Scientist: The target is Na(+)-translocating NADH-quinone reductase subunit B: MELKELKQFVANHDNFEIRVITHSGSRFYQVELEDVEGERHMLTQRHKPMLFRSLDDVYLELKRAGIHRAYLVQHVPQDEVIGRDAHYSEPLTSRMPLVF

The starting minibinder is: MNYKEAKKNVIKDIKKIKKTTDPKKLKIILESFIWMIEDQIKLVEKILKEENKKNFRKFLKEQRKVLKELLKAVKALN

Co-folded model of the target and the binder:
């Protein structure tokens, strides 16, 4: 979903979830929208994923779009779930609420 | 909003990854968690300067506890 479309989507839909995602070791965030069908749409600009250097920057864009809540998530590298021993470890996917 | 439950889930995840993850990968994961929590605390502190939201003060208290546990876990790797 392009950034320019986000505000209109929020105004026209009641049920969606905003996920603020960081990958382990990256030091940036991406924003993902999950709709009522469970489909996930990355927030993009010029057809590329938007990268945010801080939660303050994320907050400004989400607030501008009329979004006041999200979940903060860390994605752990998927190679940790490959193999028998890695398969027994649960990925770190704790969801921390963000309200602004 | 259930900030205490979110904190409990984070602490539980930390205990699990300590048991199951290579120490070098564990350090990266924990340092990324610390980065996220510090950034979240900064944001909420900024919001509280502009708006008096009592539930956000409780949130900060819980997140500082999470940060303390993460710092303790990283220190134990060294």
């Amino acid at each position: 979903m392009e950034l320019k479309e986000l505000k209109q989507f929020v105004a026209n839909h009641d049920n969606f979830e905003i996920r603020v995602i960081t990958h382990s070791g990256s030091r940036f965030y991406q924003v993902e929208l999950e709709d009522v069908e469970g489909e996930r749409h990355m927030l993009t600009q010029r057809h590329k994923p938007m990268l945010f250097r801080s939660l303050d920057d994320v907050y400004l864009e989400l607030k501008r779009a009329g979004i006041h809540r999200a979940y903060l998530v860390q994605h752990v590298p998927q190679d940790e779930v490959i193999g028998r021993d890695a398969h027994y470890s649960e990925p770190l996917t704790s969801r921390m609420p963000l309200v602004f | 909003m259930n900030y205490k439950e979110a904190k409990k889930n984070v602490i539980k995840d930390i205990k699990k990854i300590k048991k199951t993850t290579d120490p070098k990968k564990l350090k990266i994961i924990l340092e990324s968690f610390i980065w996220m929590i510090e950034d979240q605390i900064k944001l909420v502190e900024k919001i509280l300067k502009e708006e008096n939201k009592k539930n956000f003060r409780k949130f900060l208290k819980e997140q500082r506890k999470v940060l303390k546990e993460l710092l303790k876990a990283v220190k134990a790797l060294n």

Colleague: Every structure and outcome here is computed, and none comes from a binding measurement.

Scientist: Does changing the binder's isoleucine 29 to lysine and phenylalanine 56 to valine damage the interface?

Colleague: Yes, binding is predicted to suffer, so the starting design remains our reference. Lys29 trades a nonpolar contact with target Val76 for a salt bridge to Glu80, while the smaller Val56 loses target Val99 and Phe100. The charge pair apparently cannot repay the lost hydrophobic contact.

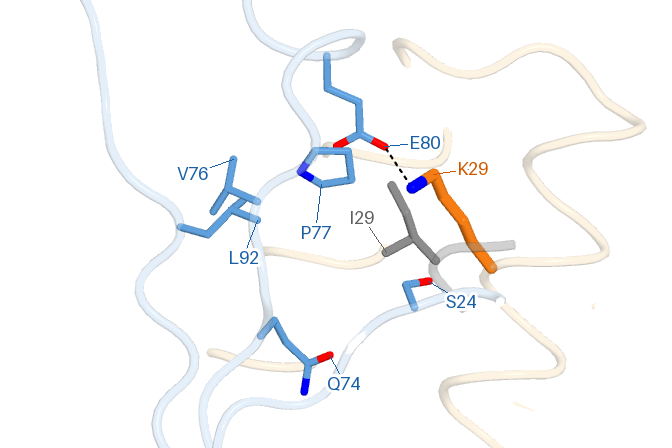
Isoleucine 29 to lysine, with the old side chain gray, the new one orange, and target residues including Val76 and Glu80 blue. In every panel, a dashed line is a polar contact in that particular model; only those that persist from model to model count as bonds in the text.

Scientist: How would you classify valine 10 to methionine with phenylalanine 59 to methionine?

Colleague: Affinity-enhancing, as predicted, and this mutant becomes the reference. Position 10 keeps its contact with target Met96, and Met59 rests against target Val99, where phenylalanine only grazed Pro97. Flexible methionines may fit better, though neither earns the credit alone.

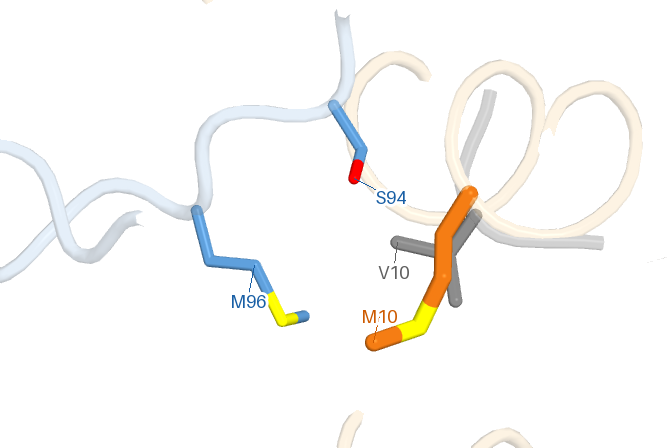
Valine 10 to methionine, beside target Ser94 and Met96.

Scientist: Your verdict on glutamine 40 to histidine with lysine 53 to aspartate: help, hindrance or neither?

Colleague: A predicted help, and both join the reference. His40 gives up a hydrogen bond to the target's Pro97 backbone but adds Leu72 and Met96 to its contacts with Leu55 and Leu98. The ring may fill this nonpolar patch better. Position 53 makes no lasting contact either way, though it could contribute indirectly.

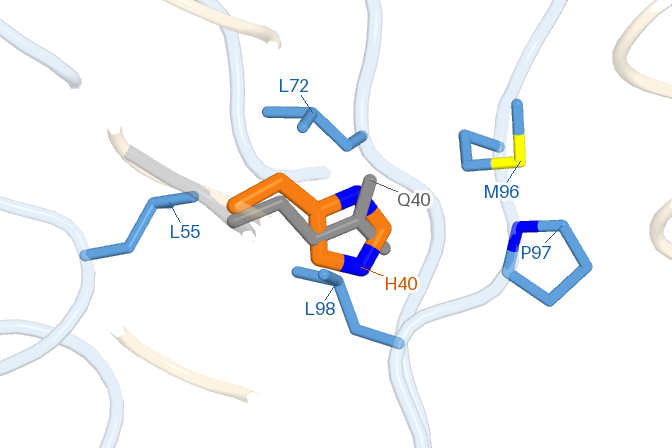
Glutamine 40 to histidine, among target Leu55, Leu72, Met96 and Leu98.

Scientist: Suppose tryptophan 35 to arginine and aspartate 39 to glutamate are present. Is it a poorer binder?

Colleague: Yes, a far poorer one by prediction. Trp35 lies against target Thr22, Arg27, Phe28 and Tyr29, whereas arginine offers just a hydrogen bond to the target's Ser26 backbone. Glu39 retains the hydrogen bonds to target Tyr29 and the Leu55 backbone, so I suspect the missing ring.

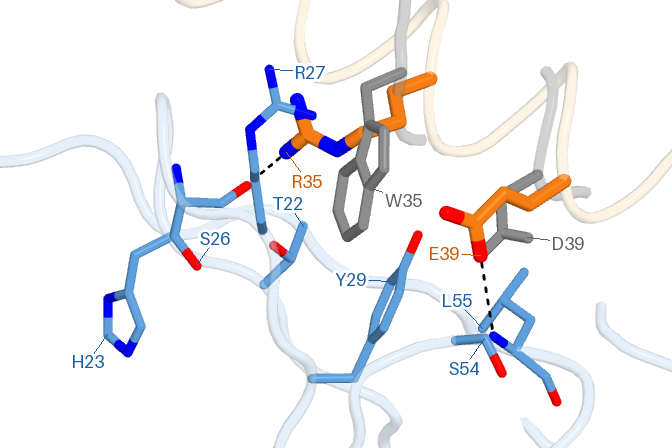
Tryptophan 35 to arginine and aspartate 39 to glutamate, with target Ser26, Arg27, Tyr29 and Leu55.

Scientist: Is binding preserved with methionine 36 to serine and lysine 46 to asparagine?

Colleague: Yes, essentially preserved in the prediction, and a tie leaves the reference unchanged. Ser36 exchanges packing against target Thr22, Leu72 and Gln74 for a hydrogen bond to Gln74. Asn46 replaces the salt bridge to target Asp56 with a hydrogen bond. These polar contacts may compensate.

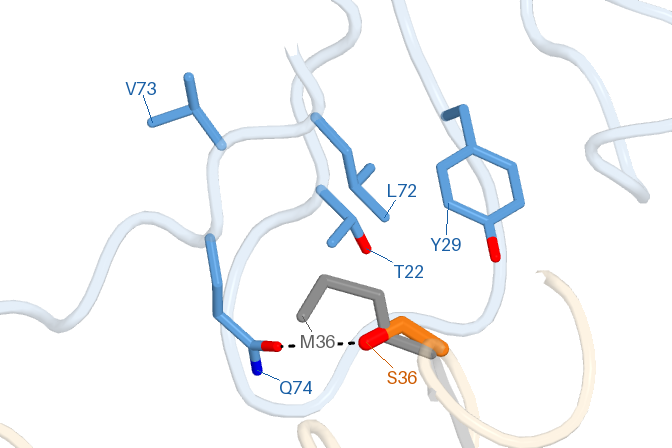
Methionine 36 to serine, near target Thr22, Leu72 and Gln74.

Scientist: Methionine 10 to threonine with lysine 16 to asparagine would impair recognition. True?

Colleague: Not true; predicted recognition stays steady. Thr10 loses target Met96 and only brushes Ser94, while Asn16 drops a faint contact with target Glu90. Methionine therefore seems dispensable at position 10.

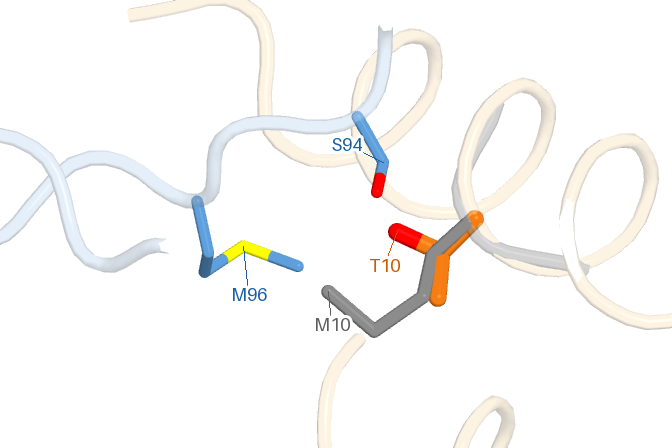
Methionine 10 to threonine, beside target Ser94 and Met96.

Scientist: Does methionine 10 to serine with tryptophan 35 to aspartate damage the interface?

Colleague: Yes, binding is expected to suffer. Ser10 merely skims target Ser94 and Met96, and Asp35 leaves the target patch around Tyr29 uncovered. Since threonine is tolerated at position 10, losing tryptophan's broad surface is the likelier cause.

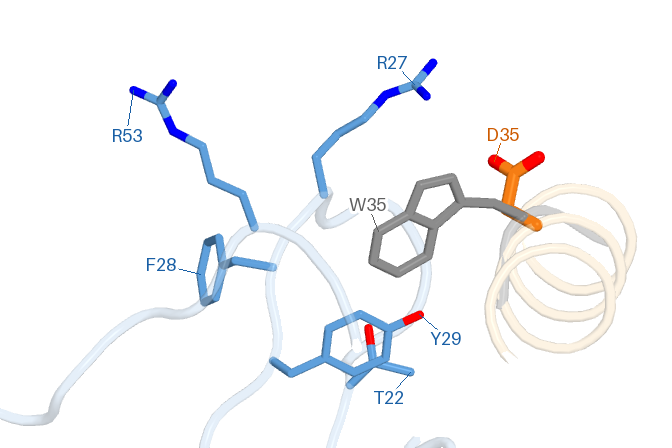
Tryptophan 35 to aspartate, with target Thr22, Arg27, Phe28 and Tyr29.

Scientist: Classify threonine 20 to aspartate with phenylalanine 33 to histidine.

Colleague: Strongly affinity-reducing, by prediction. Phe33 sits against target Gln74 and Val76; histidine hydrogen-bonds to Gln74 but loses Val76, perhaps a poor trade at a nonpolar spot. Asp20 loses a glancing contact with target Val81, and its charge could also matter.

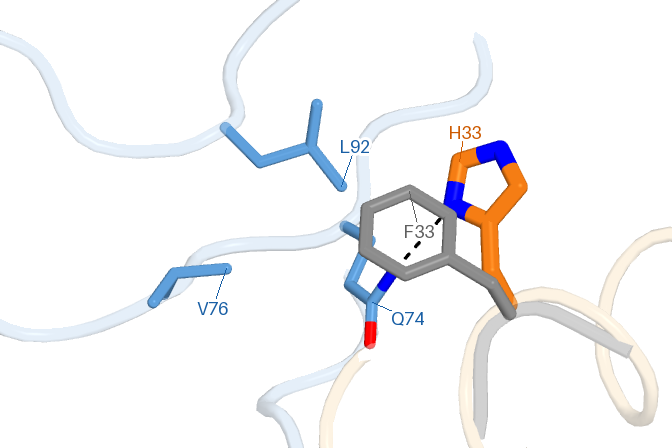
Phenylalanine 33 to histidine, near target Gln74, Val76 and Leu92.

Scientist: Is methionine 1 to tryptophan with phenylalanine 33 to threonine a help, a hindrance or neither?

Colleague: A large predicted hindrance. Trp1 turns faint contacts with target Pro97 and Val99 into firm ones and adds Arg69 and Tyr71. But Thr33, like histidine, hydrogen-bonds to target Gln74 while abandoning Val76, which points toward position 33 again.

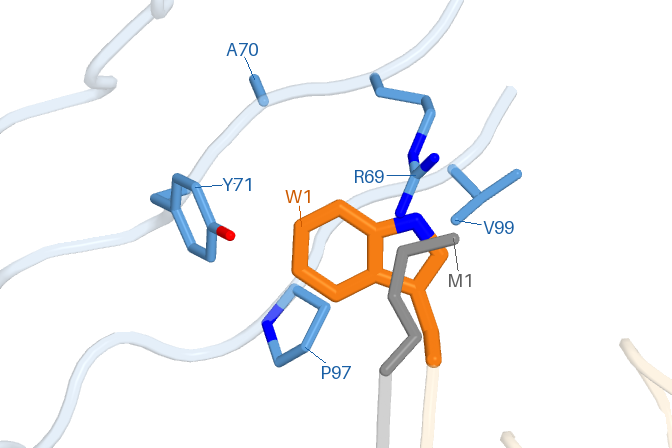
Methionine 1 to tryptophan, with target Arg69, Tyr71, Pro97 and Val99.

Scientist: Suppose we have threonine 20 to valine and lysine 25 to arginine. A poorer binder?

Colleague: No, it is predicted to be about as good. Val20 loses the light touch on target Val81, and Arg25 loses lysine's contact with target Glu80. Neither contact appears to carry much weight.

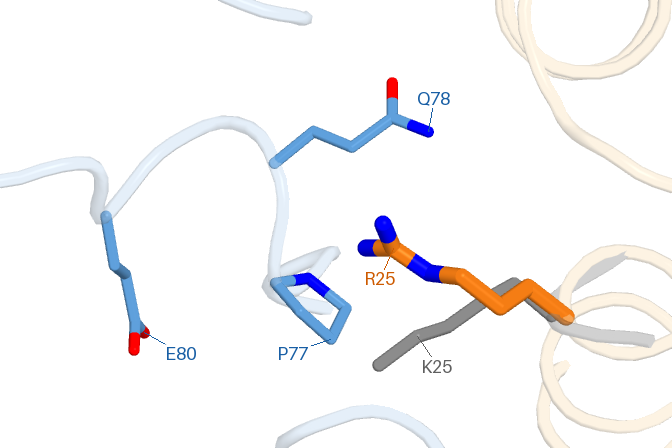
Lysine 25 to arginine, near target Pro77, Gln78 and Glu80.

Scientist: Is binding preserved with methionine 1 to phenylalanine and glutamate 31 to aspartate?

Colleague: Yes, modelled binding is essentially unchanged. Phe1 settles against target Arg69 and Val99, where methionine hardly engages, and either acid at position 31 only grazes target Arg27. Extra contact at the binder's terminus seems to buy little.

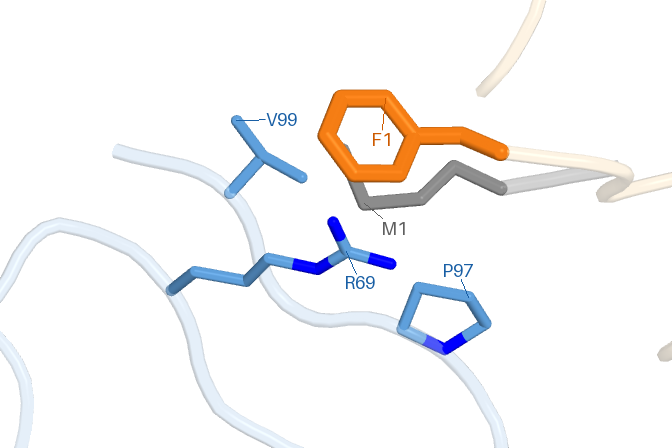
Methionine 1 to phenylalanine, with target Arg69, Pro97 and Val99.

Scientist: Methionine 36 to valine with aspartate 39 to methionine would impair recognition. True?

Colleague: True, predicted recognition is impaired. Val36 still meets target Thr22, Leu72 and Gln74, but Met39 loses the hydrogen bonds to target Tyr29 and the Leu55 backbone. Those groups probably want a good acceptor, which a carboxylate provides.

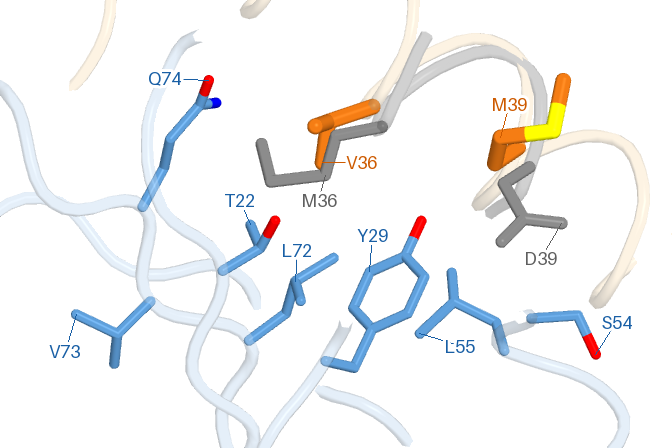
Methionine 36 to valine and aspartate 39 to methionine, with target Tyr29, Leu55, Leu72 and Gln74.

Scientist: Does aspartate 22 to leucine with leucine 70 to tyrosine damage the interface?

Colleague: No, binding is predicted to hold. Position 22, in a loop, has no stable target contact before or after. Tyr70 leans on target Met96 more fully than leucine does, without evident benefit.

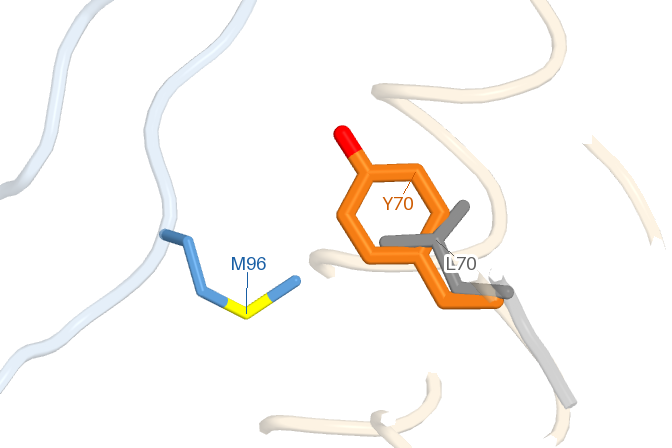
Leucine 70 to tyrosine, beside target Met96.

Scientist: How do you classify aspartate 39 to glycine with leucine 43 to arginine?

Colleague: Sharply affinity-reducing, as computed. Gly39 loses aspartate's hydrogen bonds and may loosen the binder's second helix. Arg43 keeps leucine's contacts with target Leu55 and Tyr59 and adds a salt bridge to Asp56, but brings charge against a hydrophobic surface. Either substitution could be responsible.

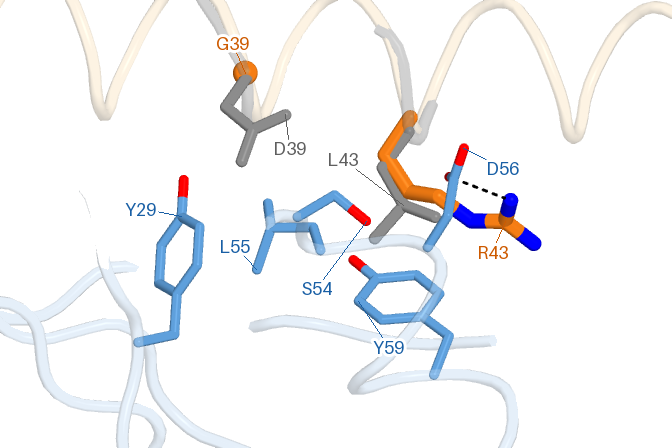
Leucine 43 to arginine and aspartate 39 to glycine, with target Tyr29, Leu55, Asp56 and Tyr59.

Scientist: Your verdict on phenylalanine 33 to methionine with leucine 43 to serine?

Colleague: A major hindrance to predicted binding. Met33 keeps target Gln74 but loses Val76, and Ser43 hydrogen-bonds to target Tyr59 but no longer reaches Leu55. Both shed nonpolar contact, which plausibly explains the drop.

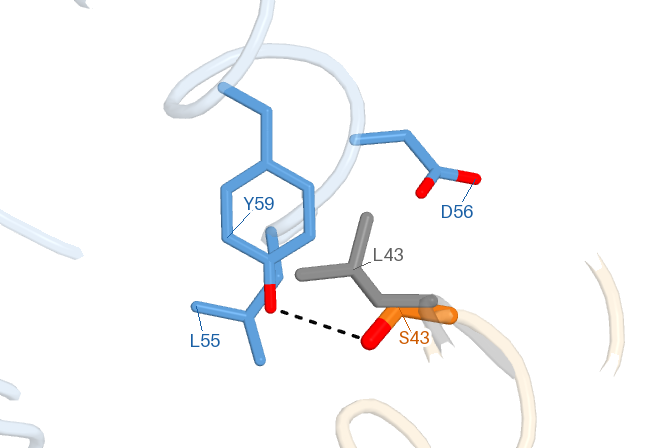
Leucine 43 to serine, near target Leu55, Asp56 and Tyr59.

Scientist: With isoleucine 17 to alanine and lysine 25 to leucine, would the binder be poorer?

Colleague: No, about as good, by prediction. Ala17 loses target Val76 and Leu92, and Leu25 loses target Glu80. The binder's Phe33 also slips off target Val76, so that contact alone cannot explain the results at position 33.

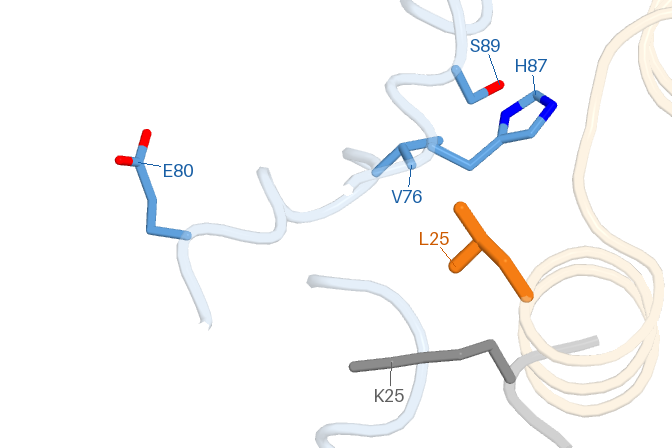
Lysine 25 to leucine, near target Val76 and Glu80.

Scientist: Is binding preserved with aspartate 22 to glycine and aspartate 39 to glutamate?

Colleague: Yes, essentially preserved in the prediction. Position 22 stays out of contact, and Glu39 keeps the hydrogen bonds to target Tyr29 and the Leu55 backbone. Either acid seems to serve, which implicates arginine 35 in the earlier mutant containing Glu39.

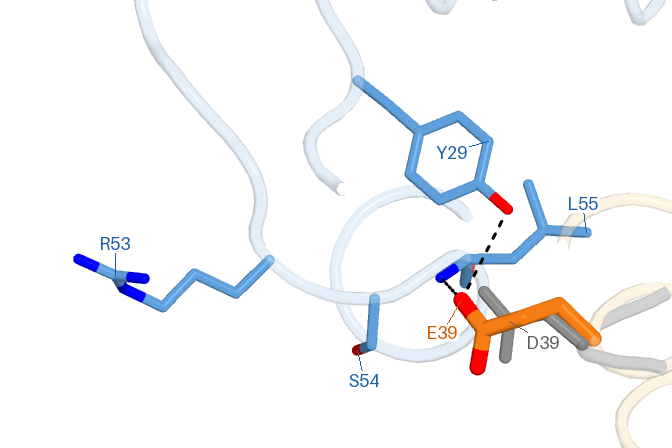
Aspartate 39 to glutamate, with target Tyr29, Ser54 and Leu55.

Scientist: Glutamate 31 to aspartate with histidine 40 to tryptophan would impair recognition. True?

Colleague: True, modelled recognition is impaired. Trp40 keeps histidine's partners and adds target Pro97, yet the binder's Tyr3 loses target Met96, and the binder's Asp13 loses contacts with target Thr93 and Ser94. Since Asp31 is tolerated in another mutant, the bulky ring may be nudging the first helix away.

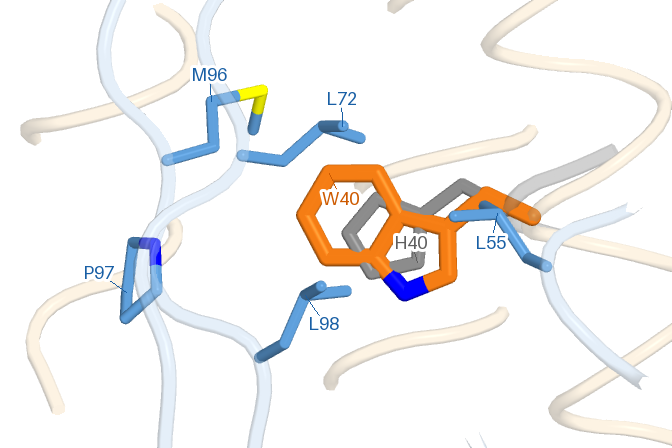
Histidine 40 to tryptophan, among target Leu55, Leu72, Met96, Pro97 and Leu98.

Scientist: Does aspartate 22 to glycine with histidine 40 to glutamine damage the interface?

Colleague: No, binding is expected to hold. Gly22 makes no contact, and Gln40 loses target Met96 but regains its hydrogen bond to the Pro97 backbone. That cautions against crediting histidine alone for the earlier gain.

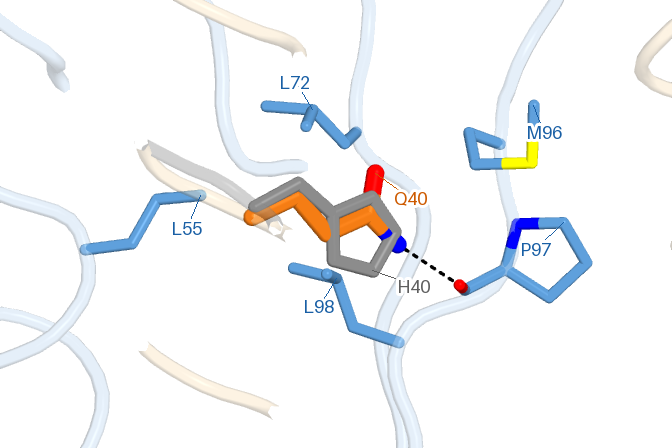
Histidine 40 to glutamine, with target Leu55, Met96 and Pro97.

Scientist: Which design is best overall?

Colleague: The reference carrying valine 10 to methionine, glutamine 40 to histidine, lysine 53 to aspartate and phenylalanine 59 to methionine. It is predicted to bind far better than the start: MNYKEAKKNMIKDIKKIKKTTDPKKLKIILESFIWMIEDHIKLVEKILKEENDKNFRKMLKEQRKVLKELLKAVKALN

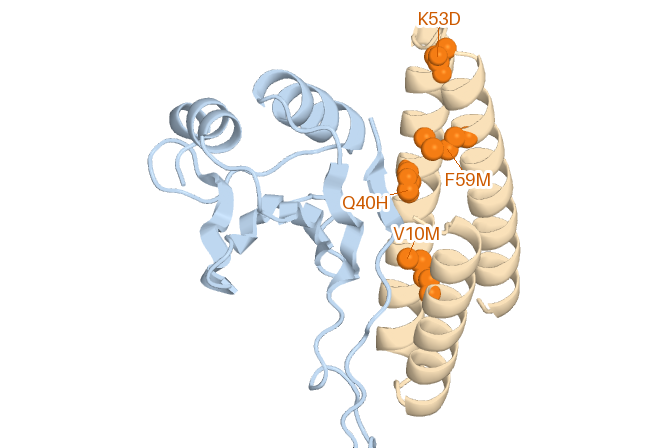
The final complex, with the target pale blue, the binder pale orange, and side chains that differ from the start as orange spheres.

Scientist: So what does this target want from a binder?

Colleague: The predictions favor an interface built on the binder's second helix. It needs aromatic bulk at Phe33 and Trp35, an acid at position 39 to hydrogen-bond with target Tyr29 and the Leu55 backbone, and a medium-sized histidine or glutamine at position 40. Leucine looks preferable at position 43, against target Leu55 and Tyr59, although its replacements always come with another suspect substitution. Binder positions 22, 25 and 36 appear forgiving.

They disfavor removing those rings, losing the acid or crowding position 40 with tryptophan. The mutant lacking Ile29 and Phe56 also argues for keeping the binder's outlying nonpolar contacts. A new salt bridge or extra contact at the terminus is not predicted to make up for such losses.